Q: A proline in a target loop sits among leucine, phenylalanine and arginine side chains from a nanobody. The target is a ferrous iron transporter FeoA-like domain-containing protein from Chloroflexota.

Target sequence: MKQESTSPSNTLPLSLTPQGETVLIEQIRGGKKMRQRLMDLGLNQGARIRIIKNEMPGPLIIAVKKDGRLALGRGMSQKIMVTLVREDNPSGEK

Starting nanobody: DVQLQASGGGSVQAGGSLRLSCVASQNISDMATVGWYRQVPGSQRERVALIYQTLITYAGSVEGRFTISRDNAKNSIYLQMNNLKPEDSAVYYCRAFRGRSYWGQGTQVTVSS

Predicted structure:
Amino acid sequence: MKQESTSPSNTLPLSLTPQGETVLIEQIRGGKKMRQRLMDLGLNQGARIRIIKNEMPGPLIIAVKKDGRLALGRGMSQKIMVTLVREDNPSGEK
Amino acid sequence: DVQLQASGGGSVQAGGSLRLSCVASQNISDMATVGWYRQVPGSQRERVALIYQTLITYAGSVEGRFTISRDNAKNSIYLQMNNLKPEDSAVYYCRAFRGRSYWGQGTQVTVSS
């Protein structure tokens, strides 16, 4: 029996991702203009981002790249699908 | 305003099991995400498990051993922890998210070899 790839691969909307989490962008569910604008901000598929503040009311605050922080509107952030990453602190292997 | 009460921690030998419970003061079905986190002194709080709708995700170190669940009728979130290891020793916190995060007060889990 073949295994099939399915939609429910550990993804959730960025807008609903709790503060403090680190995620990878899996998909952007917007039109071409929105996808291009997000890519210009470094928010492309595979990008690693961290949620700095996610508290209503107010925009979603995220960290991208080294020191880039962005404020995203809720409409845009609900169209960005992410996976939660495991954050292992290096503890000195051995 | 949502209040969470975590319980079910304790001491157990390696290989044992514990079941954590978290009771919410409001209807849990309205929460966008719910989850369990843990913290060892001197380290950052790390995600153990999270539920978003029907999607469930686990930290790699606990997958296959831990099971998160929720019971909306009882306003409760559970973490069944099997085959416990000493490295699972930590304070465990439940979290519910709806517009902001709400945290339980924590329950200590201690696993001895």
């Amino acid at each position: 029996m073949k295994q099939e790839s399915t939609s429910p691969s550990n993804t959730l909307p960025l807008s609903l991702t709790p503060q403090g989490e680190t995620v990878l962008i899996e998909q952007i569910r917007g039109g071409k203009k929105m996808r291009q604008r997000l890519m210009d901000l470094g928010l492309n598929q595979g990008a690693r981002i961290r949620i700095i503040k996610n508290e209503m009311p107010g925009p979603l605050i995220i960290a991208v790249k080294k020191d880039g922080r962005l404020a995203l509107g809720r409409g845009m952030s609900q169209k960005i699908m992410v996976t939660l990453v495991r954050e292992d602190n290096p503890s000195g292997e051995k | 305003d949502v209040q969470l009460q975590a319980s079910g921690g304790g001491s157990v030998q390696a290989g044992g099991s514990l079941r954590l419970s978290c009771v919410a003061s409001q209807n849990i079905s309205d929460m966008a995400t719910v989850g369990w986190y843990r913290q060892v002194p001197g380290s950052q709080r790390e995600r153990v498990a999270l539920i978003y709708q029907t999607l469930i995700t686990y930290a790699g170190s606990v997958e296959g051993r831990f099971t998160i669940s929720r019971d909306n009728a009882k306003n409760s979130i559970y973490l069944q922890m099997n085959n416990l290891k000493p490295e699972d020793s930590a304070v465990y916190y439940c979290r519910a998210f709806r517009g902001r995060s709400y945290w339980g007060q924590g329950t200590q889990v201690t696993v001895s070899s």

How is the interface arranged around that proline?

A: All the structures and binding outcomes here come from computation, and none is a measurement. The proline is target Pro18, touched by binder Leu50 in CDR2 and Arg95 and Phe97 in CDR3. Binder Tyr52 lies against target Leu12, Pro13 and Leu16, while framework residues Tyr37 and Arg47 engage target Glu21. Each variant is compared with the reference, the best design so far, which is initially this nanobody.

Q: What does L55Y do in the binder's CDR2?

A: The variant is predicted to bind more tightly and becomes the reference. Leucine touches only target Asn10 and Thr11. Tyrosine keeps those contacts, extends to target Leu12, Thr83 and Leu84, and hydrogen-bonds to the Leu84 backbone. Bridging the loop and the strand probably accounts for the gain. Elsewhere, binder Thr33 gains a hydrogen bond to the backbone of target Leu16, while binder Ala32 loses its packing there.

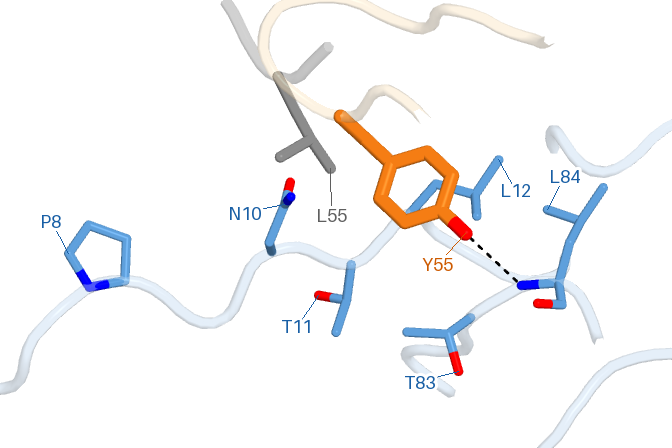
L55Y, with the old side chain in gray, the new one in orange, and target residues including Leu12, Thr83 and Leu84 in blue. Only one of the repeated predictions is pictured each time, with dashes for its possible hydrogen bonds; the discussion ignores those that don't recur across predictions.

Q: And Y55T?

A: It is disfavored by the calculation. Threonine stays beside target Asn10 and Thr11 and hydrogen-bonds to the Thr11 backbone, but it appears too short to reach Leu12 or the strand. Tyrosine stays.

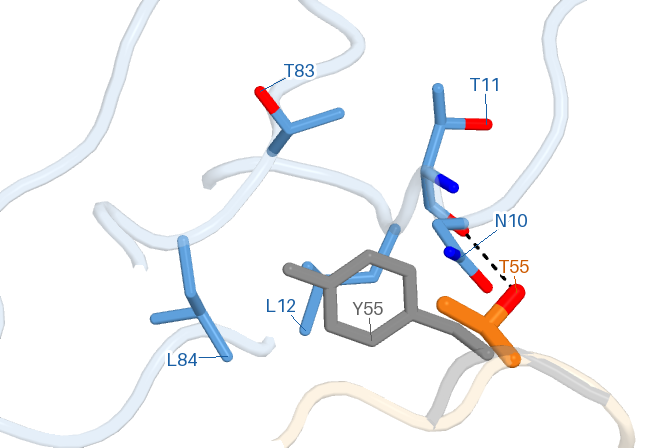
Y55T beside target Asn10, Thr11, Leu12, Thr83 and Leu84.

Q: How does R95H in CDR3 fare?

A: Predicted binding is about the same, and the reference keeps arginine. In the reference, Arg95 rests on target Pro18, hydrogen-bonds to the Gln19 backbone and forms a salt bridge with Glu21. Histidine retains only the proline contact, suggesting that those polar links add little net benefit.

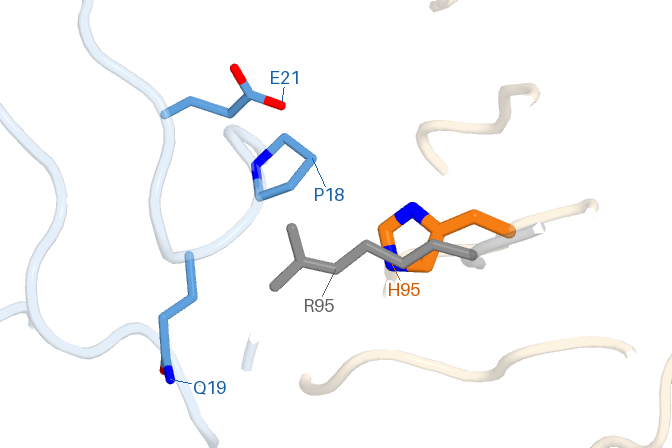
R95H with target Pro18, Gln19 and Glu21.

Q: What about Y52W together with Y55H?

A: The pair is predicted to destabilize the complex. Binder Trp52 covers target Leu12, Pro13 and Leu16 as tyrosine does. Binder His55 holds the loop and hydrogen-bonds to the backbone of target Asn10, but gives up Thr83 and Leu84. Binder Arg95 also loses its salt bridge, while Ser61 gains a hydrogen bond to target Asp88. Losing the strand is a plausible cause, though the edits are not separated.

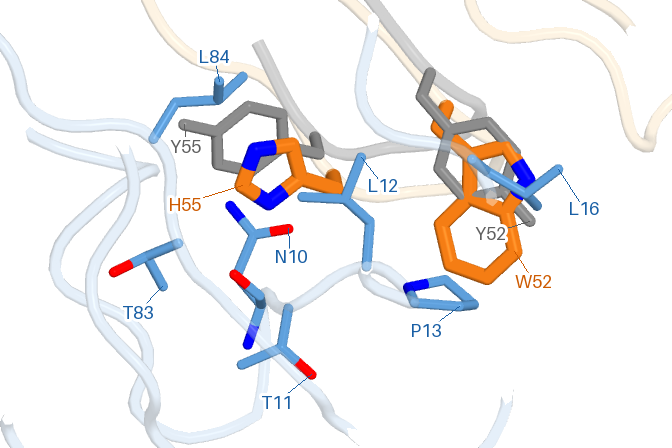
Y52W and Y55H near target Asn10, Leu12, Pro13, Leu16 and Leu84.

Q: What happens with F97I and R100H, both in CDR3?

A: This variant is predicted to bind far more weakly. Binder Phe97 spans target Leu16, Thr17, Pro18 and Asn54, whereas isoleucine meets only Pro18. Binder Arg100 grazes target Asn54 and Glu55, and histidine makes no lasting contact. The nanobody also shifts, separating its Tyr37 from target Glu21 and its Arg95 from target Pro18 and Gln19. Neither edit can be blamed alone.

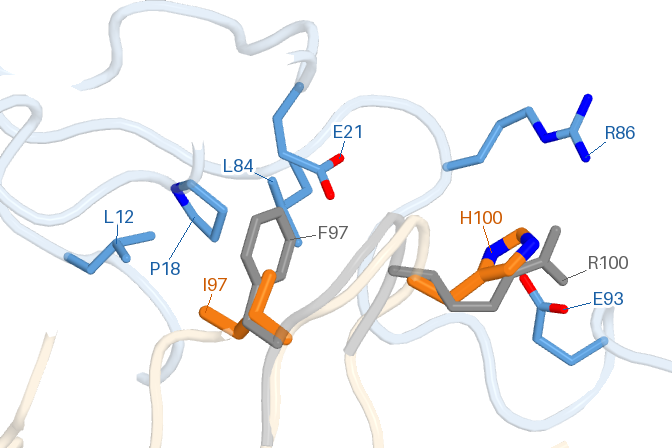
F97I and R100H, with the old binder laid onto the new pose, and target Leu12, Pro18, Glu21 and Leu84.

Q: And T54V with R95N?

A: The combination is computed to be unfavorable. Binder position 54 trades a faint contact with target Asn10 for packing against Ser9, and binder Asn95 has no steady partner. Since histidine at 95 keeps target Pro18 and is tolerated, losing the proline may matter, but the valine could also contribute.

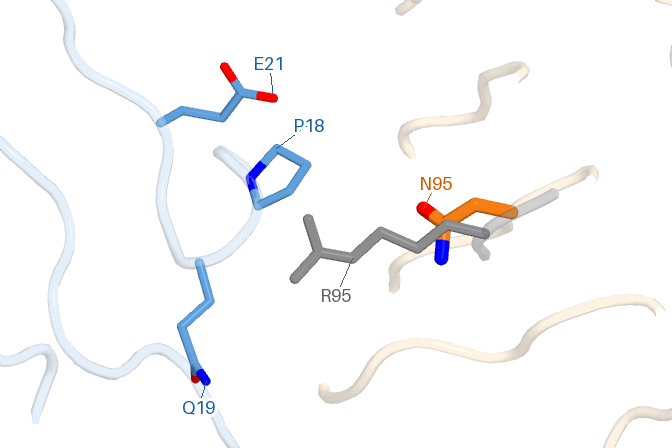
R95N with target Pro18, Gln19 and Glu21.

Q: What does Y55R give?

A: It is strongly disfavored by the calculation. Arginine touches target Asn10 and Thr11 and hydrogen-bonds to the Thr11 backbone, leaving Leu12, Thr83 and Leu84 behind. A flexible, charged chain seems a poor substitute for a ring against those leucines.

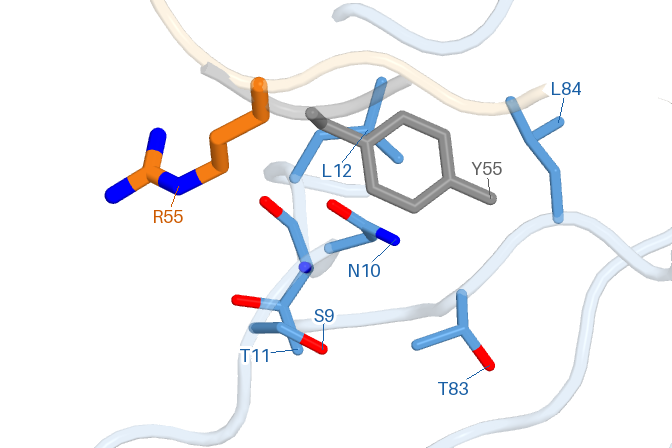
Y55R beside target Asn10, Thr11, Leu12 and Leu84.

Q: How about Y55L with S101T?

A: The variant is predicted to bind much more weakly. Binder Leu55 touches target Asn10 and Leu12 but misses the strand, and binder position 101 has no stable contact either way. The drop is larger than the earlier gain from L55Y, which the contacts do not explain.

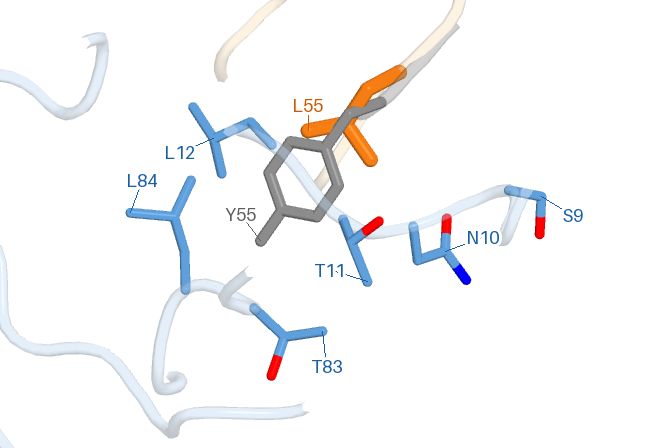
Y55L near target Asn10, Leu12, Thr83 and Leu84.

Q: And Y55W?

A: It is computed to be highly unfavorable. No reliable pose emerges, so its contacts cannot be read. The bulkier indole may not fit where tyrosine joins the target's loop and strand, and it lacks the hydroxyl.

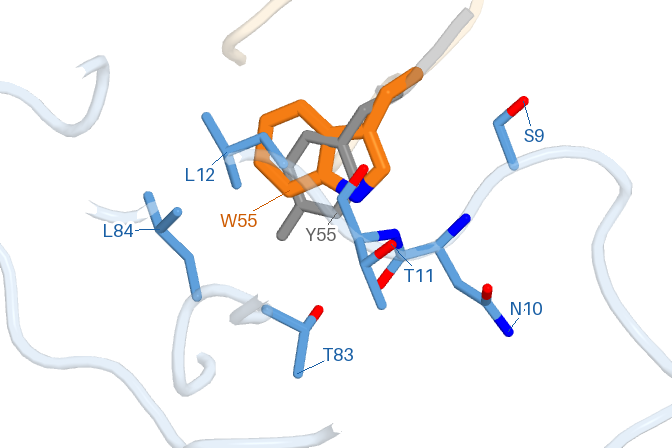
Y55W with target Asn10, Thr11, Leu12 and Leu84.

Q: What comes of Y58M in CDR2?

A: It is favored by the calculation, so the reference now carries L55Y and Y58M. Both tyrosine and methionine merely brush target Arg86, and the contacts offer no reason for the improvement.

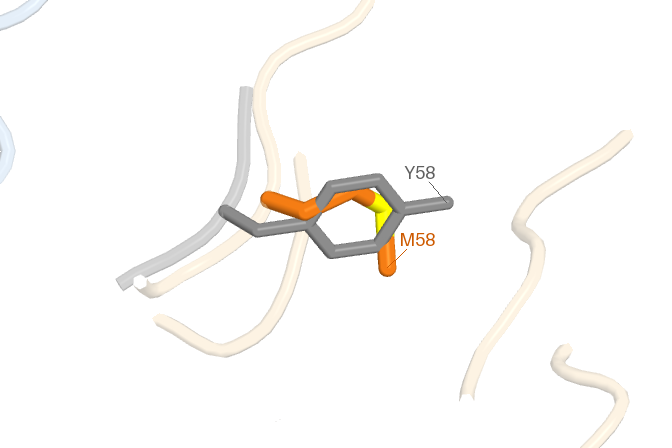
Y58M, with no target residue close enough to be drawn.

Q: What about I56A nearby?

A: This variant is predicted to bind more weakly. Either side chain has only a glancing contact with target Asn10, which leaves the loss unexplained. Isoleucine might support the shape of CDR2, but that is conjecture.

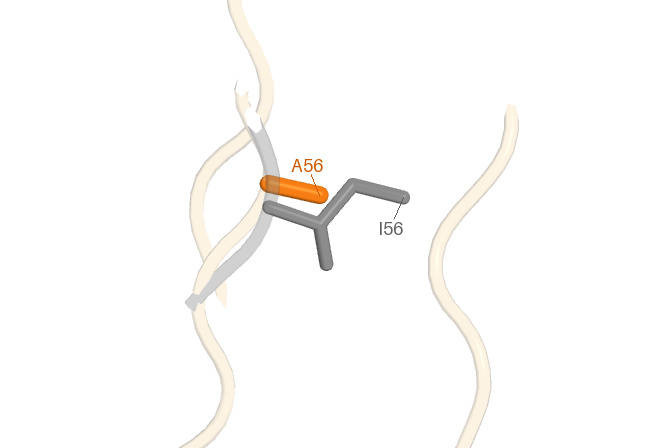
I56A, with no target residue near enough to show.

Q: How does F97V do?

A: It is predicted to destabilize the complex. Valine keeps target Leu16 and Pro18 but loses Thr17 and Asn54, suggesting that a small hydrophobic group covers too little of this surface. Binder Arg95 also loses its salt bridge, while the backbone of binder Tyr55 gains a hydrogen bond to target Asn10.

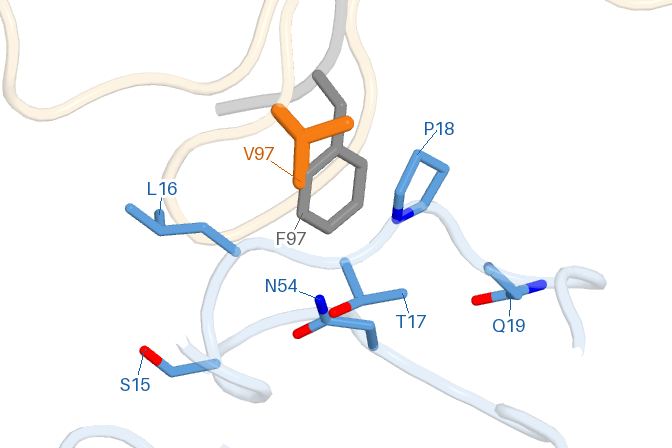
F97V among target Leu16, Thr17, Pro18 and Asn54.

Q: And L50I in CDR2?

A: The calculation strongly disfavors it. Binder Leu50 touches both target Pro18 and Leu84, while isoleucine touches only Leu84. The side chains are equal in size, so shape probably matters: branching closer to the backbone seems to put the proline out of reach.

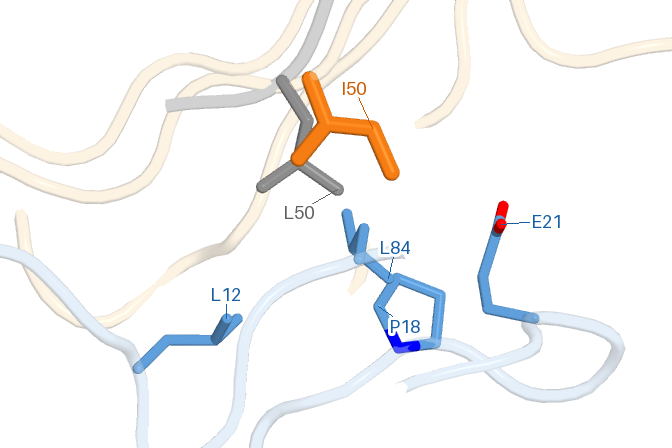
L50I with target Leu12, Pro18, Glu21 and Leu84.

Q: What does M58W do?

A: It is computed to be unfavorable. Methionine's light touch on target Arg86 gives way to a hydrogen bond from the backbone of binder Trp58. That does not explain the loss, but it shows that an added hydrogen bond need not improve a design.

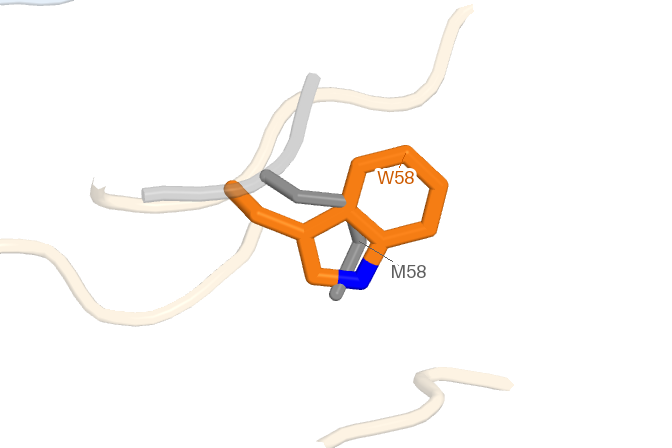
M58W, with no target residue within drawing distance.

Q: What about Y55H with R95Y?

A: The pair is predicted to destabilize the complex greatly, and the pose is uncertain. The edits replace the binder's links to target Leu84 and Pro18 at once, so disturbing both areas may be responsible.

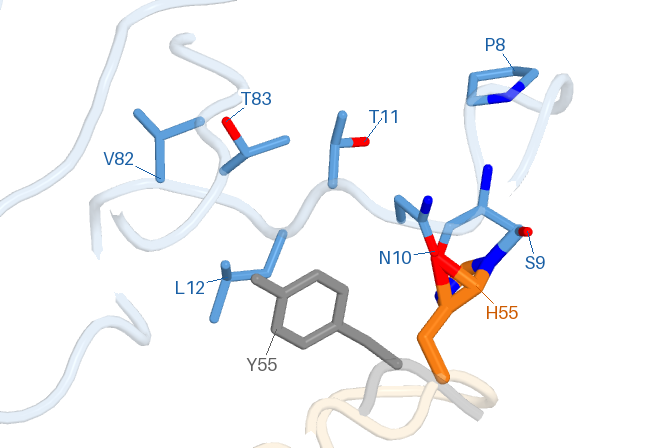
Y55H near target Asn10, Thr11, Leu12 and Thr83.

Q: And F97Y with S101G?

A: The variant is predicted to bind more weakly. Binder Tyr97 keeps target Leu16 and hydrogen-bonds to the side chain and backbone of Asn54, but leaves Thr17 and Pro18. Binder Arg95 loses its salt bridge too. The new bonds may not repay the lost packing, although binder Gly101, which like serine has no steady target contact, could also loosen CDR3.

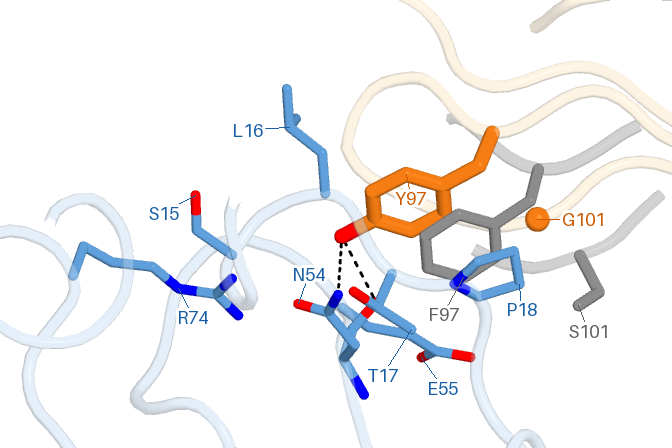
F97Y and S101G with target Leu16, Thr17, Pro18 and Asn54.

Q: How do Y52P and R95K fare together?

A: They are heavily disfavored by the calculation, with no dependable pose. Proline removes the ring lying on target Leu12, Pro13 and Leu16 and restricts the CDR2 backbone. Lysine keeps the charge of arginine but changes its hydrogen-bonding geometry. Their separate effects are unknown.

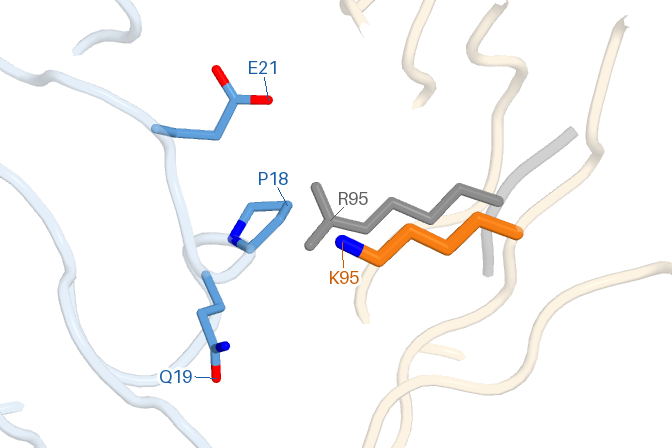
R95K with target Pro18, Gln19 and Glu21.

Q: What does Y55R do now that the reference has Met58?

A: Again the variant is predicted to bind far more weakly. This time arginine touches only target Ser9 and hydrogen-bonds to its backbone. In both backgrounds it abandons target Leu12, Thr83 and Leu84.

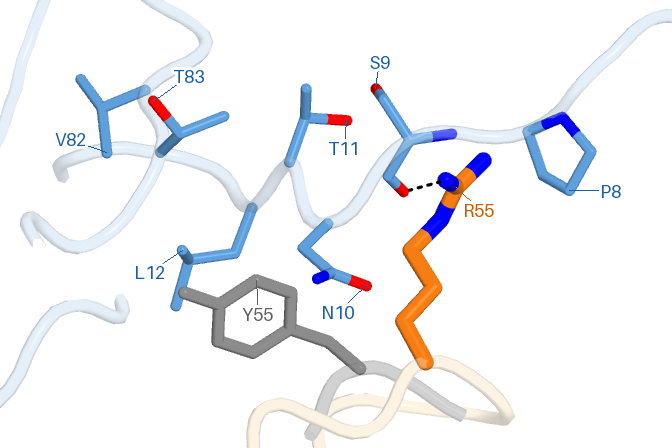
Y55R near target Ser9, Asn10, Leu12 and Thr83.

Q: What about A59V in CDR2 with G99W in CDR3?

A: The pair is predicted to stabilize the complex, and both edits join the reference. Where alanine only skims target Arg86, valine packs against Arg86 and Asp88. Tryptophan keeps glycine's backbone hydrogen bond with target Met56 and adds packing against it, a natural pairing of ring and methionine. Binder Ala32 regains target Leu16, and binder Gly60 forms a backbone hydrogen bond with target Arg86, although binder Glu46 comes near the like-charged target Asp88. Added packing at the edges probably helps, but neither edit can take the credit alone.

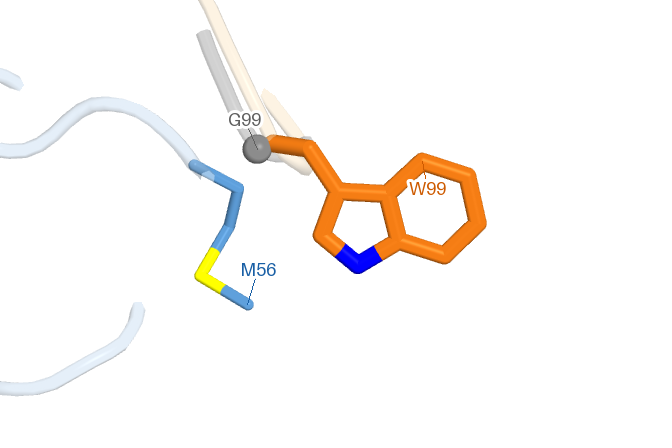
G99W beside target Met56.

Q: Which design is best overall?

A: The one carrying L55Y, Y58M, A59V and G99W. It is predicted to bind far more tightly than the starting nanobody, and its interface is modelled with confidence.

Final sequence: DVQLQASGGGSVQAGGSLRLSCVASQNISDMATVGWYRQVPGSQRERVALIYQTYITMVGSVEGRFTISRDNAKNSIYLQMNNLKPEDSAVYYCRAFRWRSYWGQGTQVTVSS

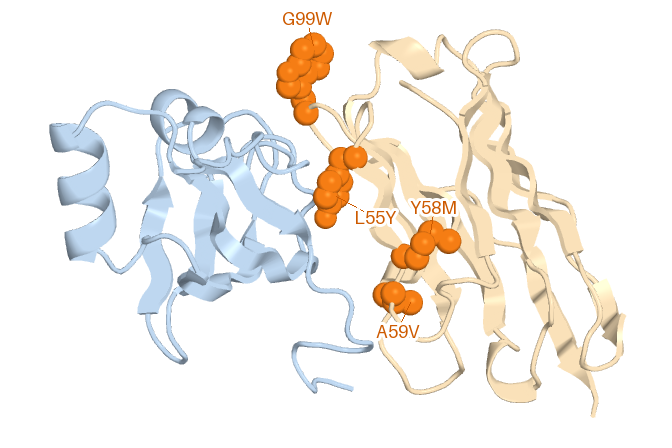
The whole final complex, with the target in pale blue, the binder in pale orange and the side chains that differ from the start as orange spheres.

Q: What does this target want from a binder?

A: The predictions favor well-fitted cover of target Leu12, Leu16, Pro18 and Leu84. At binder position 55 they favor tyrosine, the only residue tried that is seen to join the target's loop to the strand at Leu84. They favor leucine at 50 and phenylalanine at 97, both touching target Pro18. Position 95 accepts arginine or histidine, each of which keeps that proline contact.

The best design also retains binder Tyr52 on the target's hydrophobic loop, and Tyr37 and Arg47 at target Glu21, though none is varied alone. Around the edges, the predictions favor binder Ile56 and Met58, for unclear reasons, and Val59 with Trp99 as a pair.

They argue against beta-branched residues at 50 or 97, against smaller, charged or bulkier replacements at 55, and against giving up central packing for an extra hydrogen bond.